The target was archease from a candidate division WOR-3 bacterium.

Target sequence: MQFRIRTSAFSILHSDFCLDPHTLSLCPFIPVRPKPLSPRTPEPLAYRLLEHTSDIRVEIYGTDLKELFANAATCLFDLTLDRKKVRVVRSVPVSLESADLPELFLDWLRELLFLFSAHSLAIRQVEIASVEPTKVQATVFGEEFDAGRHGLKVEVKTPTYHEYRIDTTDEGYQATIVLDV

Starting minibinder: MRDEYRRDMDDFVNDIKRSPRYREYYEVLRRFDRQSNPFDVVLRQLYYKFNYEYGRDISYDDFEDLILDIVRR

Backbone model:
């Protein structure tokens, strides 16, 4: 068990919706160079925000489970802060075991949010060493959160079970999830 | 109705304390300021997990009262 003890992260009042669909940090466009005249994948982004009442609904994509879990981290931290301002200065190993894939994915999101809130870790990126339906081994990269440089956008608190699902598609995986903010 | 939630909550808290992953959550609930962000995050995460795992619909305020009565007694 790894314990990381840090000063409490500052609290910030969240709004029901503080995402601006015009900011690139909340909807990262991943440059993809598909072959001309080939059918394009319909999903050039790692995730897409869906409409919801006072919370944030997202679709997260991956061609395999490693990419799905990595894109989930990208989604959370693009929502939370200006992820591109986060330097890679520290690494934190993460090892999780859960009952099944849907719960493992939620535990992954919970762990990332816990590292941010309780250990002040702003996350730039992750590397997924291995992932199976019940286990994930990863390394999380970033630095101590600095509100002045990183900013705080939406303070995501937790994933929820509301209409939560992970679907297998022709192109891999799609997770649909509502985030409580 | 409250007795039934109490037994489920006792089981849930025991599972958290025994889990290497969730044991830090127990310490956050026990020791952190209730207005702090880590407390808020942990409480909300456990709220959704509890209602799902036990098939319950306890309100957030009642969940907070009950789990803290167990954790901070």
């Amino acid at each position: 068990m790894q314990f990381r003890i840090r000063t409490s992260a500052f609290s910030i009042l969240h709004s029901d919706f503080c995402l601006d669909p015009h900011t690139l940090s909340l909807c990262p466009f991943i440059p993809v160079r598909p072959k001309p005249l080939s059918p394009r994948t319909p999903e050039p982004l790692a995730y897409r925000l869906l409409e919801h009442t006072s919370d944030i609904r997202v679709e997260i994509y991956g061609t395999d489970l490693k990419e799905l879990f990595a894109n989930a981290a990208t989604c959370l931290f693009d929502l939370t802060l200006d992820r591109k301002k986060v330097r890679v200065v520290r690494s934190v190993p993460v090892s999780l075991e859960s009952a099944d894939l849907p719960e493992l994915f939620l535990d992954w999101l919970r762990e990332l949010l816990f590292l941010f809130s309780a250990h002040s870790l702003a996350i730039r990126q992750v590397e997924i060493a291995s992932v199976e339906p019940t286990k994930v081994q990863a390394t999380v990269f970033g630095e101590e959160f600095d509100a002045g440089r990183h900013g705080l956008k939406v303070e995501v608190k937790t994933p929820t079970y509301h209409e939560y699902r992970i679907d297998t598609t022709d192109e891999g995986y799609q997770a649909t999830i509502v985030l409580d903010v | 109705m409250r007795d039934e939630y109490r037994r489920d909550m006792d089981d849930f808290v025991n599972d958290i304390k025994r889990s290497p992953r969730y044991r830090e959550y127990y310490e956050v609930l026990r020791r952190f300021d209730r207005q702090s962000n880590p407390f808020d995050v942990v409480l909300r995460q456990l709220y959704y997990k509890f209602n799902y795992e036990y098939g319950r619909d306890i309100s957030y305020d009642d969940f907070e009262d009950l789990i803290l009565d167990i954790v901070r007694r």

All structures and changes in binding described here were computed, and none was confirmed by measurement.

The first step combined the binder mutations Pro38 to Thr and Tyr52 to Val. My guess, from the prediction, was that they greatly weakened binding. In the binder's third helix, Pro38 had rested against target Ser117 and Ala118, while Thr touched Ala118 and hydrogen-bonded to the Ser117 backbone. Val52 still met target Tyr161, though without a ring to lay against it. Binder Tyr25 also lost its hydrogen bond to the backbone of target Arg110. Neither mutation could be blamed alone, and the start remained the parent sequence.

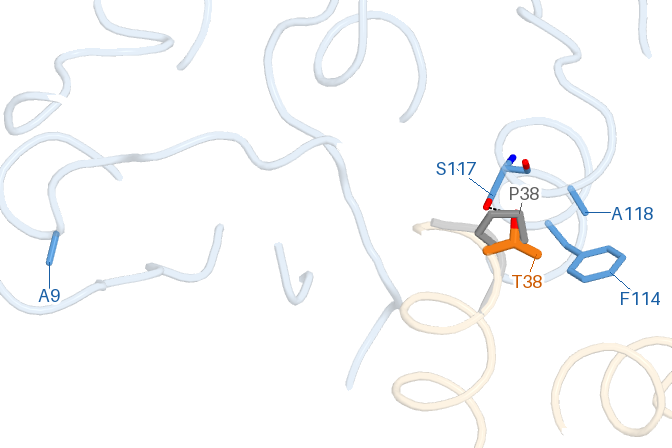
Pro38 to Thr near target Ser117 and Ala118, with the old side chain gray, the new one orange and target residues blue. Dashes in these pictures mark polar contacts in a single prediction; some don't hold up in repeat predictions, and the text doesn't count them.

Next came Asp40 to Met with Arg44 to Ile, a variant one would expect to bind far more weakly than the parent sequence. These third-helix residues had formed salt bridges, Asp40 with target Lys157 and Arg44 with target Asp180. The variant could not be placed reliably on the target, plausibly because hydrophobic side chains offered those charges no partner.

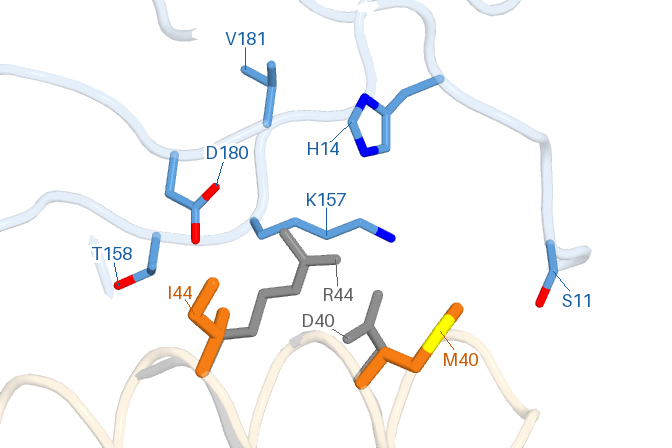
Asp40 to Met and Arg44 to Ile, overlaid on the earlier pose near target Lys157 and Asp180.

With Glu24 to Gln and Ser36 to Gly, the modelled complex seemed more loosely bound. Gln24, in the second helix, kept Glu's contact with target Phe114 but not its hydrogen bond to His119. Loop position 36 had no lasting contact either way. The binder shifted, and its Asn37 and Asp40 lost their polar links to target Lys157, which may have contributed.

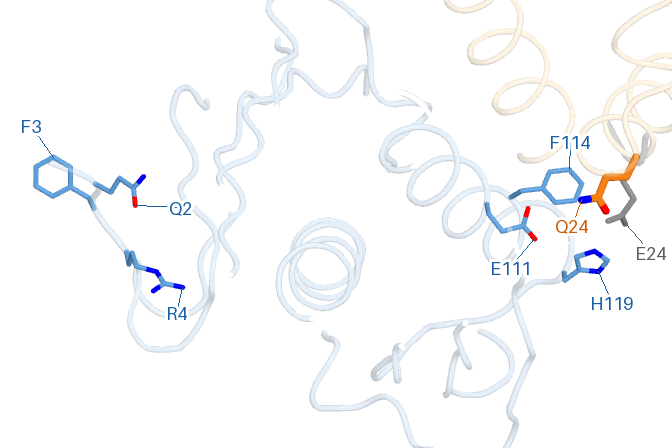
Glu24 to Gln near target Phe114 and His119.

For the binder carrying Asn37 to Val, predicted association was disfavored relative to the parent sequence. At the start of the third helix, Asn had hydrogen-bonded to target Glu155 and Lys157. Val could only lean on target Ser117, apparently a poor trade beside charged groups.

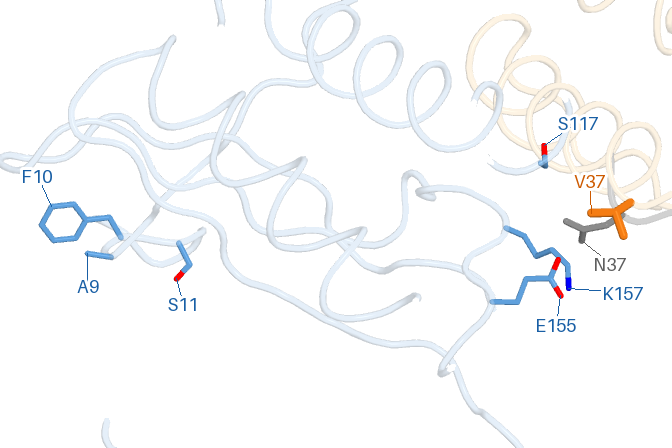
Asn37 to Val near target Ser117, Glu155 and Lys157.

As for Arg21 to Asn with Tyr52 to His, computed binding improved, and this variant became the parent sequence. In a binder loop, Arg21 had touched target Leu96, hydrogen-bonded to the Asp107 backbone and paired with Glu111. The shorter Asn gave up that salt bridge but stayed against Leu96 and hydrogen-bonded to Asp107 and the Glu97 backbone. His52 kept a ring against target Tyr161, and in the shifted pose binder Tyr22 settled against target Asp107 and Arg110. The loop may have fitted more snugly, but the credit belonged to the pair.

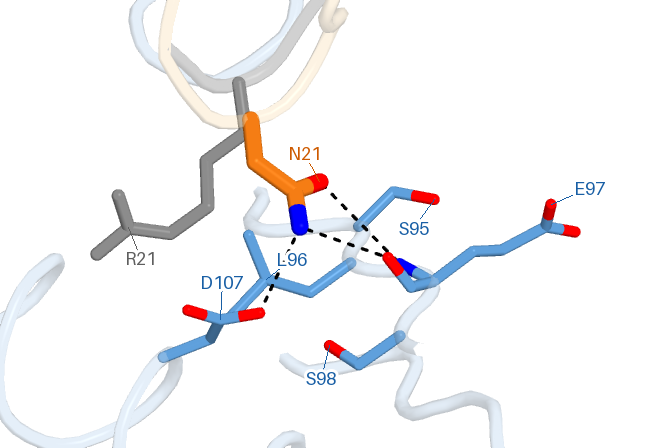
Arg21 to Asn near target Leu96, Glu97 and Asp107, with the old binder overlaid on the new pose.

With Val42 to Leu and Gln45 to Trp, predicted affinity came out far behind the parent sequence. Leu42 lost Val's contact with target Phe114. Gln45 had lain against target Arg110 and Thr158 and hydrogen-bonded to the Lys157 backbone, whereas Trp kept only Arg110. The extra bulk in the third helix probably displaced the binder, whose Asn21 and Tyr22 also lost their hydrogen bonds to target Asp107.

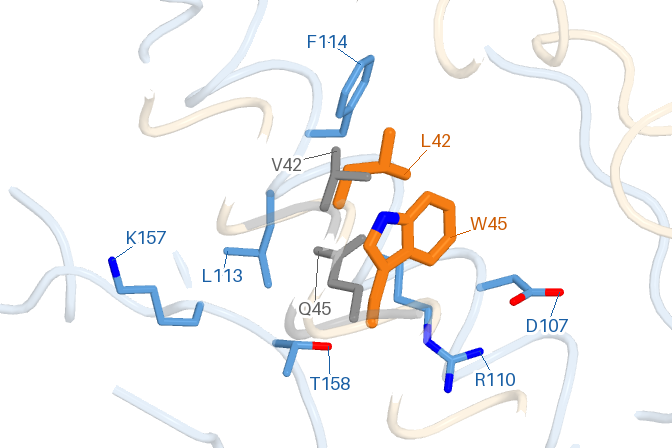
Val42 to Leu and Gln45 to Trp near target Arg110, Phe114, Lys157 and Thr158.

The following step was Arg31 to Gln, and my reading of the prediction was that it sharply weakened binding. Neither side chain held a steady target contact from this second-helix position, so direct contacts did not explain the result. The pose did move, breaking the hydrogen bonds from binder Asn21 to target Asp107 and from binder Gln45 to the target Lys157 backbone.

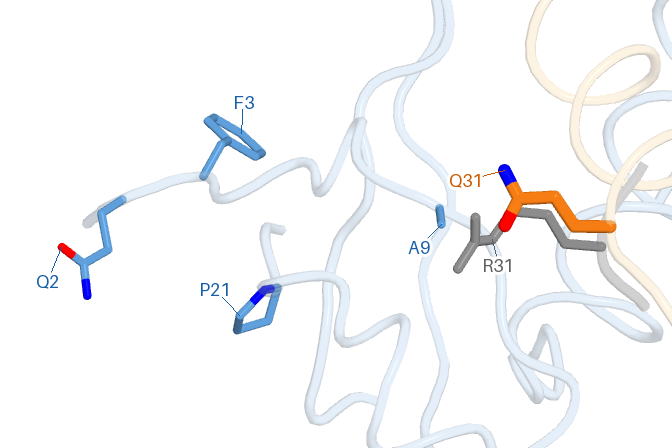
Arg31 to Gln, with target Gln2, Phe3, Ala9 and Pro21.

The Tyr25 to Asp variant would be expected to bind much more weakly than the parent sequence. From the second helix, Tyr had packed against target Phe114 and hydrogen-bonded to the Arg110 backbone. Asp gave no dependable pose, perhaps because it replaced the ring with a negative charge near a hydrophobic surface and target Glu111.

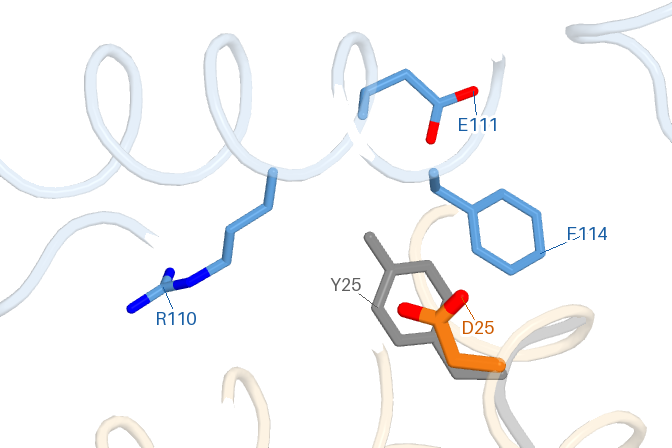
Tyr25 to Asp, overlaid on the earlier pose near target Arg110, Glu111 and Phe114.

With Glu24 to Arg, the predicted complex seemed more tightly bound, and the mutation joined the parent sequence. Glu had touched target Leu24 and Phe114 and hydrogen-bonded to His119. In an adjusted pose, Arg kept Phe114 and formed a salt bridge with target Glu111, the acid that binder Arg21 had once engaged. Its long stem and positive tip seemed to suit an aromatic ring with an acid nearby.

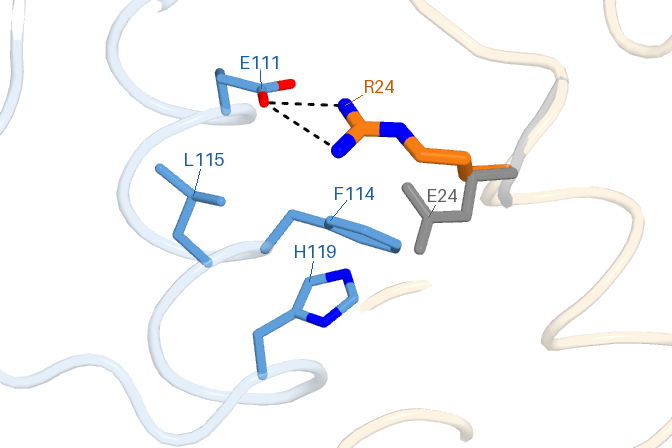
Glu24 to Arg near target Glu111, Phe114 and His119, with the old binder overlaid on the new pose.

For Asp61 to Asn, computed association was about on par with the parent sequence, which was retained. This fourth-helix position stayed clear of the target in both forms. The pose shifted and binder Val41 slipped off target Lys157, at no evident cost.

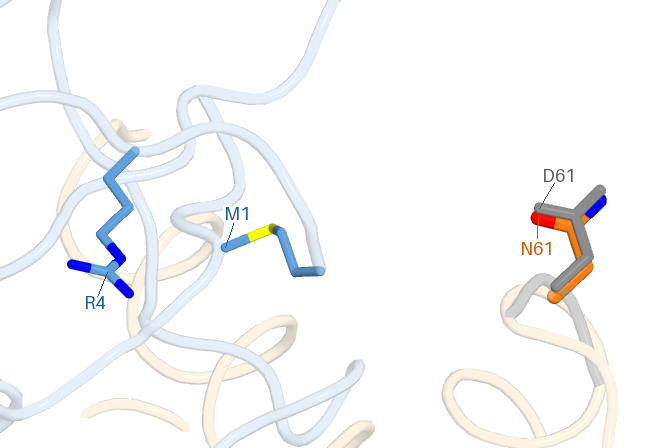
Asp61 to Asn, with target Met1 and Arg4.

When it came to Asn37 to Arg, predicted binding was essentially unaffected, and Asn stayed. Arg exchanged Asn's hydrogen bonds for a salt bridge with target Glu155 and a hydrogen bond to the Val156 backbone. However, both it and binder Arg44 now sat close to the positive charge of target Lys157, so attraction and repulsion may have cancelled.

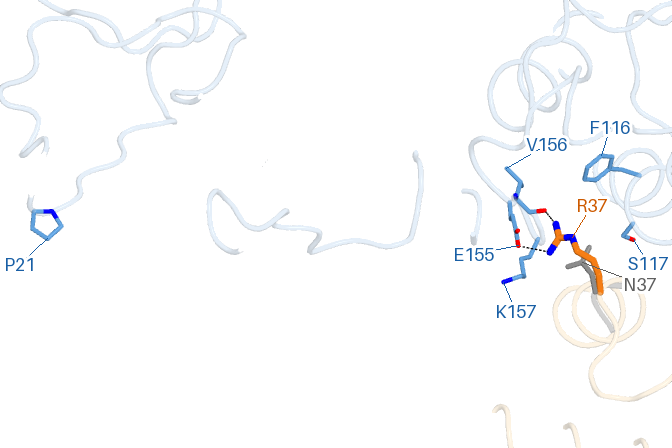
Asn37 to Arg near target Glu155, Val156 and Lys157.

The modelled affinity of the Asn37 to Ser variant came out about even, again leaving the parent sequence in place. Ser kept the hydrogen bond to target Glu155 and lost the one to Lys157. Taken with Val and Arg, this suggested that a polar link to Glu155 was what mattered here.

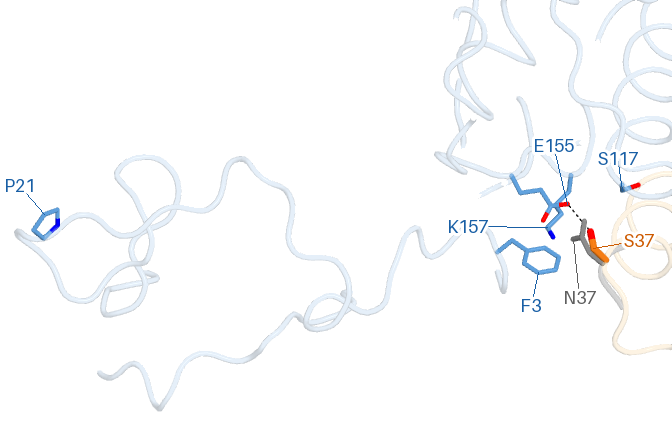
Asn37 to Ser near target Glu155 and Lys157.

Then came Val41 to Asn with Lys49 to Tyr, which I took from the prediction to weaken binding greatly. Asn41 touched target Ser117 and Lys157 as Val had, but put a polar amide into a packed spot. Tyr49 removed a positive charge near target Arg110 and lay against Tyr161, which binder Tyr48 no longer touched. In the shifted pose, binder Asn21 also left target Leu96. Either third-helix mutation could have been responsible.

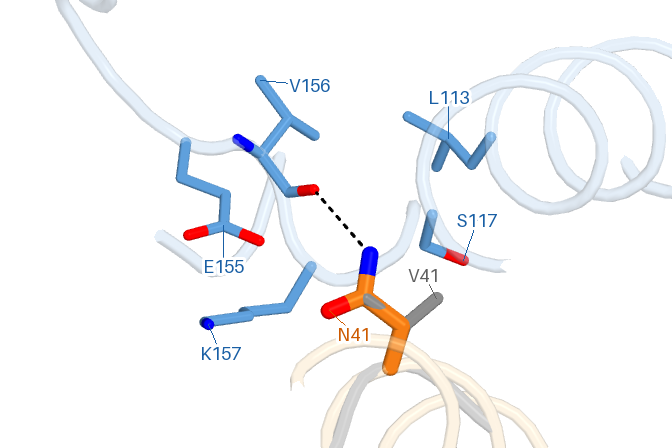
Val41 to Asn near target Ser117 and Lys157, with the old binder overlaid on the new pose.

With Arg24 to Leu, one would expect far weaker binding than from the parent sequence. No convincing pose emerged. Leu might have suited target Phe114, but it could not replace the salt bridge to Glu111. Since Glu had also made a polar contact from here, hydrophobic packing alone appeared insufficient.

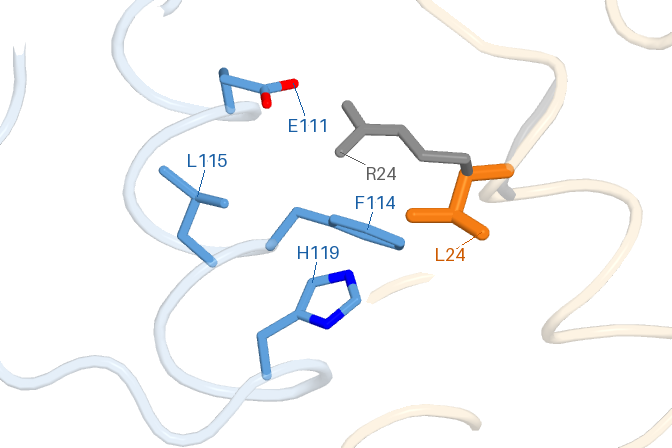
Arg24 to Leu, overlaid on the earlier pose near target Glu111 and Phe114.

With Tyr25 to His, the computed complex seemed more tightly bound, and this became the parent sequence. His kept a ring against target Phe114 but lost the hydrogen bond to the Arg110 backbone. The binder shifted and its Gln45 bonded to that backbone instead, so the smaller ring may have allowed a better fit.

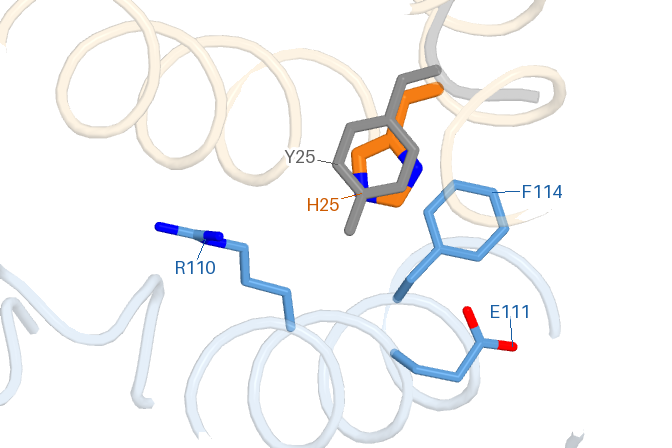
Tyr25 to His near target Arg110 and Phe114.

For the binder carrying Tyr60 to Leu, predicted association roughly matched the parent sequence, so Tyr was kept. Neither residue engaged the target consistently from the fourth helix. Binder Arg44 lost a hydrogen bond to the backbone of target Val181, seemingly a dispensable one.

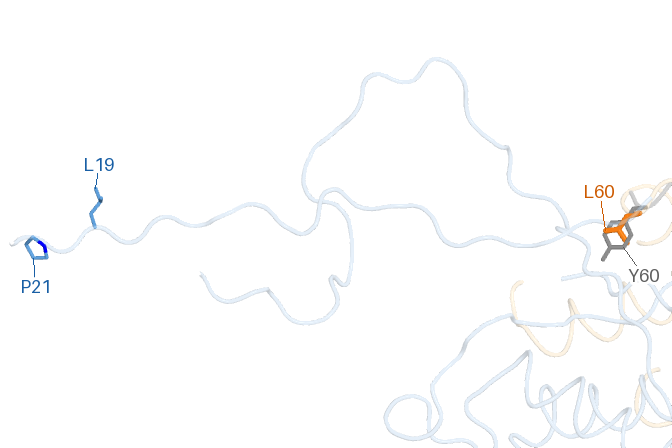
Tyr60 to Leu, with target Leu19 and Pro21.

As for His25 to Met, modelled binding suffered. Met touched target Arg110 as well as Phe114, but binder Gln45 and Arg44 lost their hydrogen bonds to the backbones of target Arg110 and Val181, respectively. Across Tyr, Asp, His and Met, this position appeared to prefer a ring, ideally a compact one.

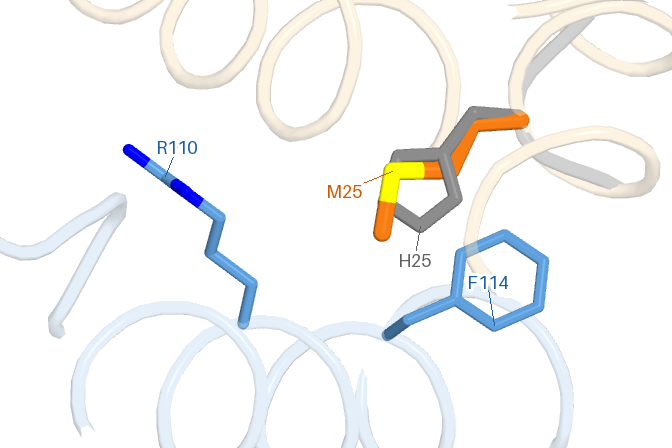
His25 to Met near target Arg110 and Phe114.

The best design therefore carried Arg21 to Asn, Glu24 to Arg, Tyr25 to His and Tyr52 to His. It was predicted to bind far better than the start, with a confidently modelled interface.

Final sequence: MRDEYRRDMDDFVNDIKRSPNYRRHYEVLRRFDRQSNPFDVVLRQLYYKFNHEYGRDISYDDFEDLILDIVRR

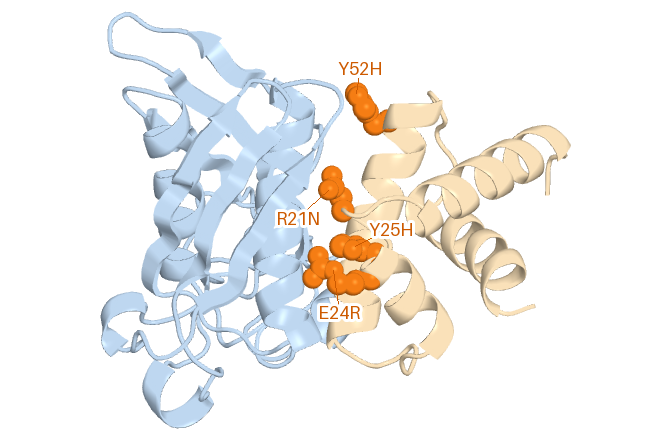
The final complex, with the target pale blue, the binder pale orange and side chains that differ from the start as orange spheres.

Overall, the predictions favored a binder that surrounded target Phe114 with a compact ring at position 25, valines at 28 and 42, and an Arg at 24 that also reached target Glu111. In the binder's loop, Asn21 and Tyr22 supplied hydrogen bonds around target Asp107, though Asn21 was only tested together with His52.

Along the binder's third helix, they favored a polar residue at 37 for target Glu155, and Asp40 and Arg44 opposite target Lys157 and Asp180. The best design also kept Pro38 and Val41 against target Ser117, Gln45 bonding to the target backbone, and rings at 48 and 52 against target Tyr161.

The predictions argued against hydrophobic replacements at binder positions 24 and 37, Asp or Met at 25, and losing Arg31 to Gln despite its lack of steady contacts. On the evidence of paired mutations only, they also disfavored removing the charges at 40 and 44 and adding bulk at 42 and 45.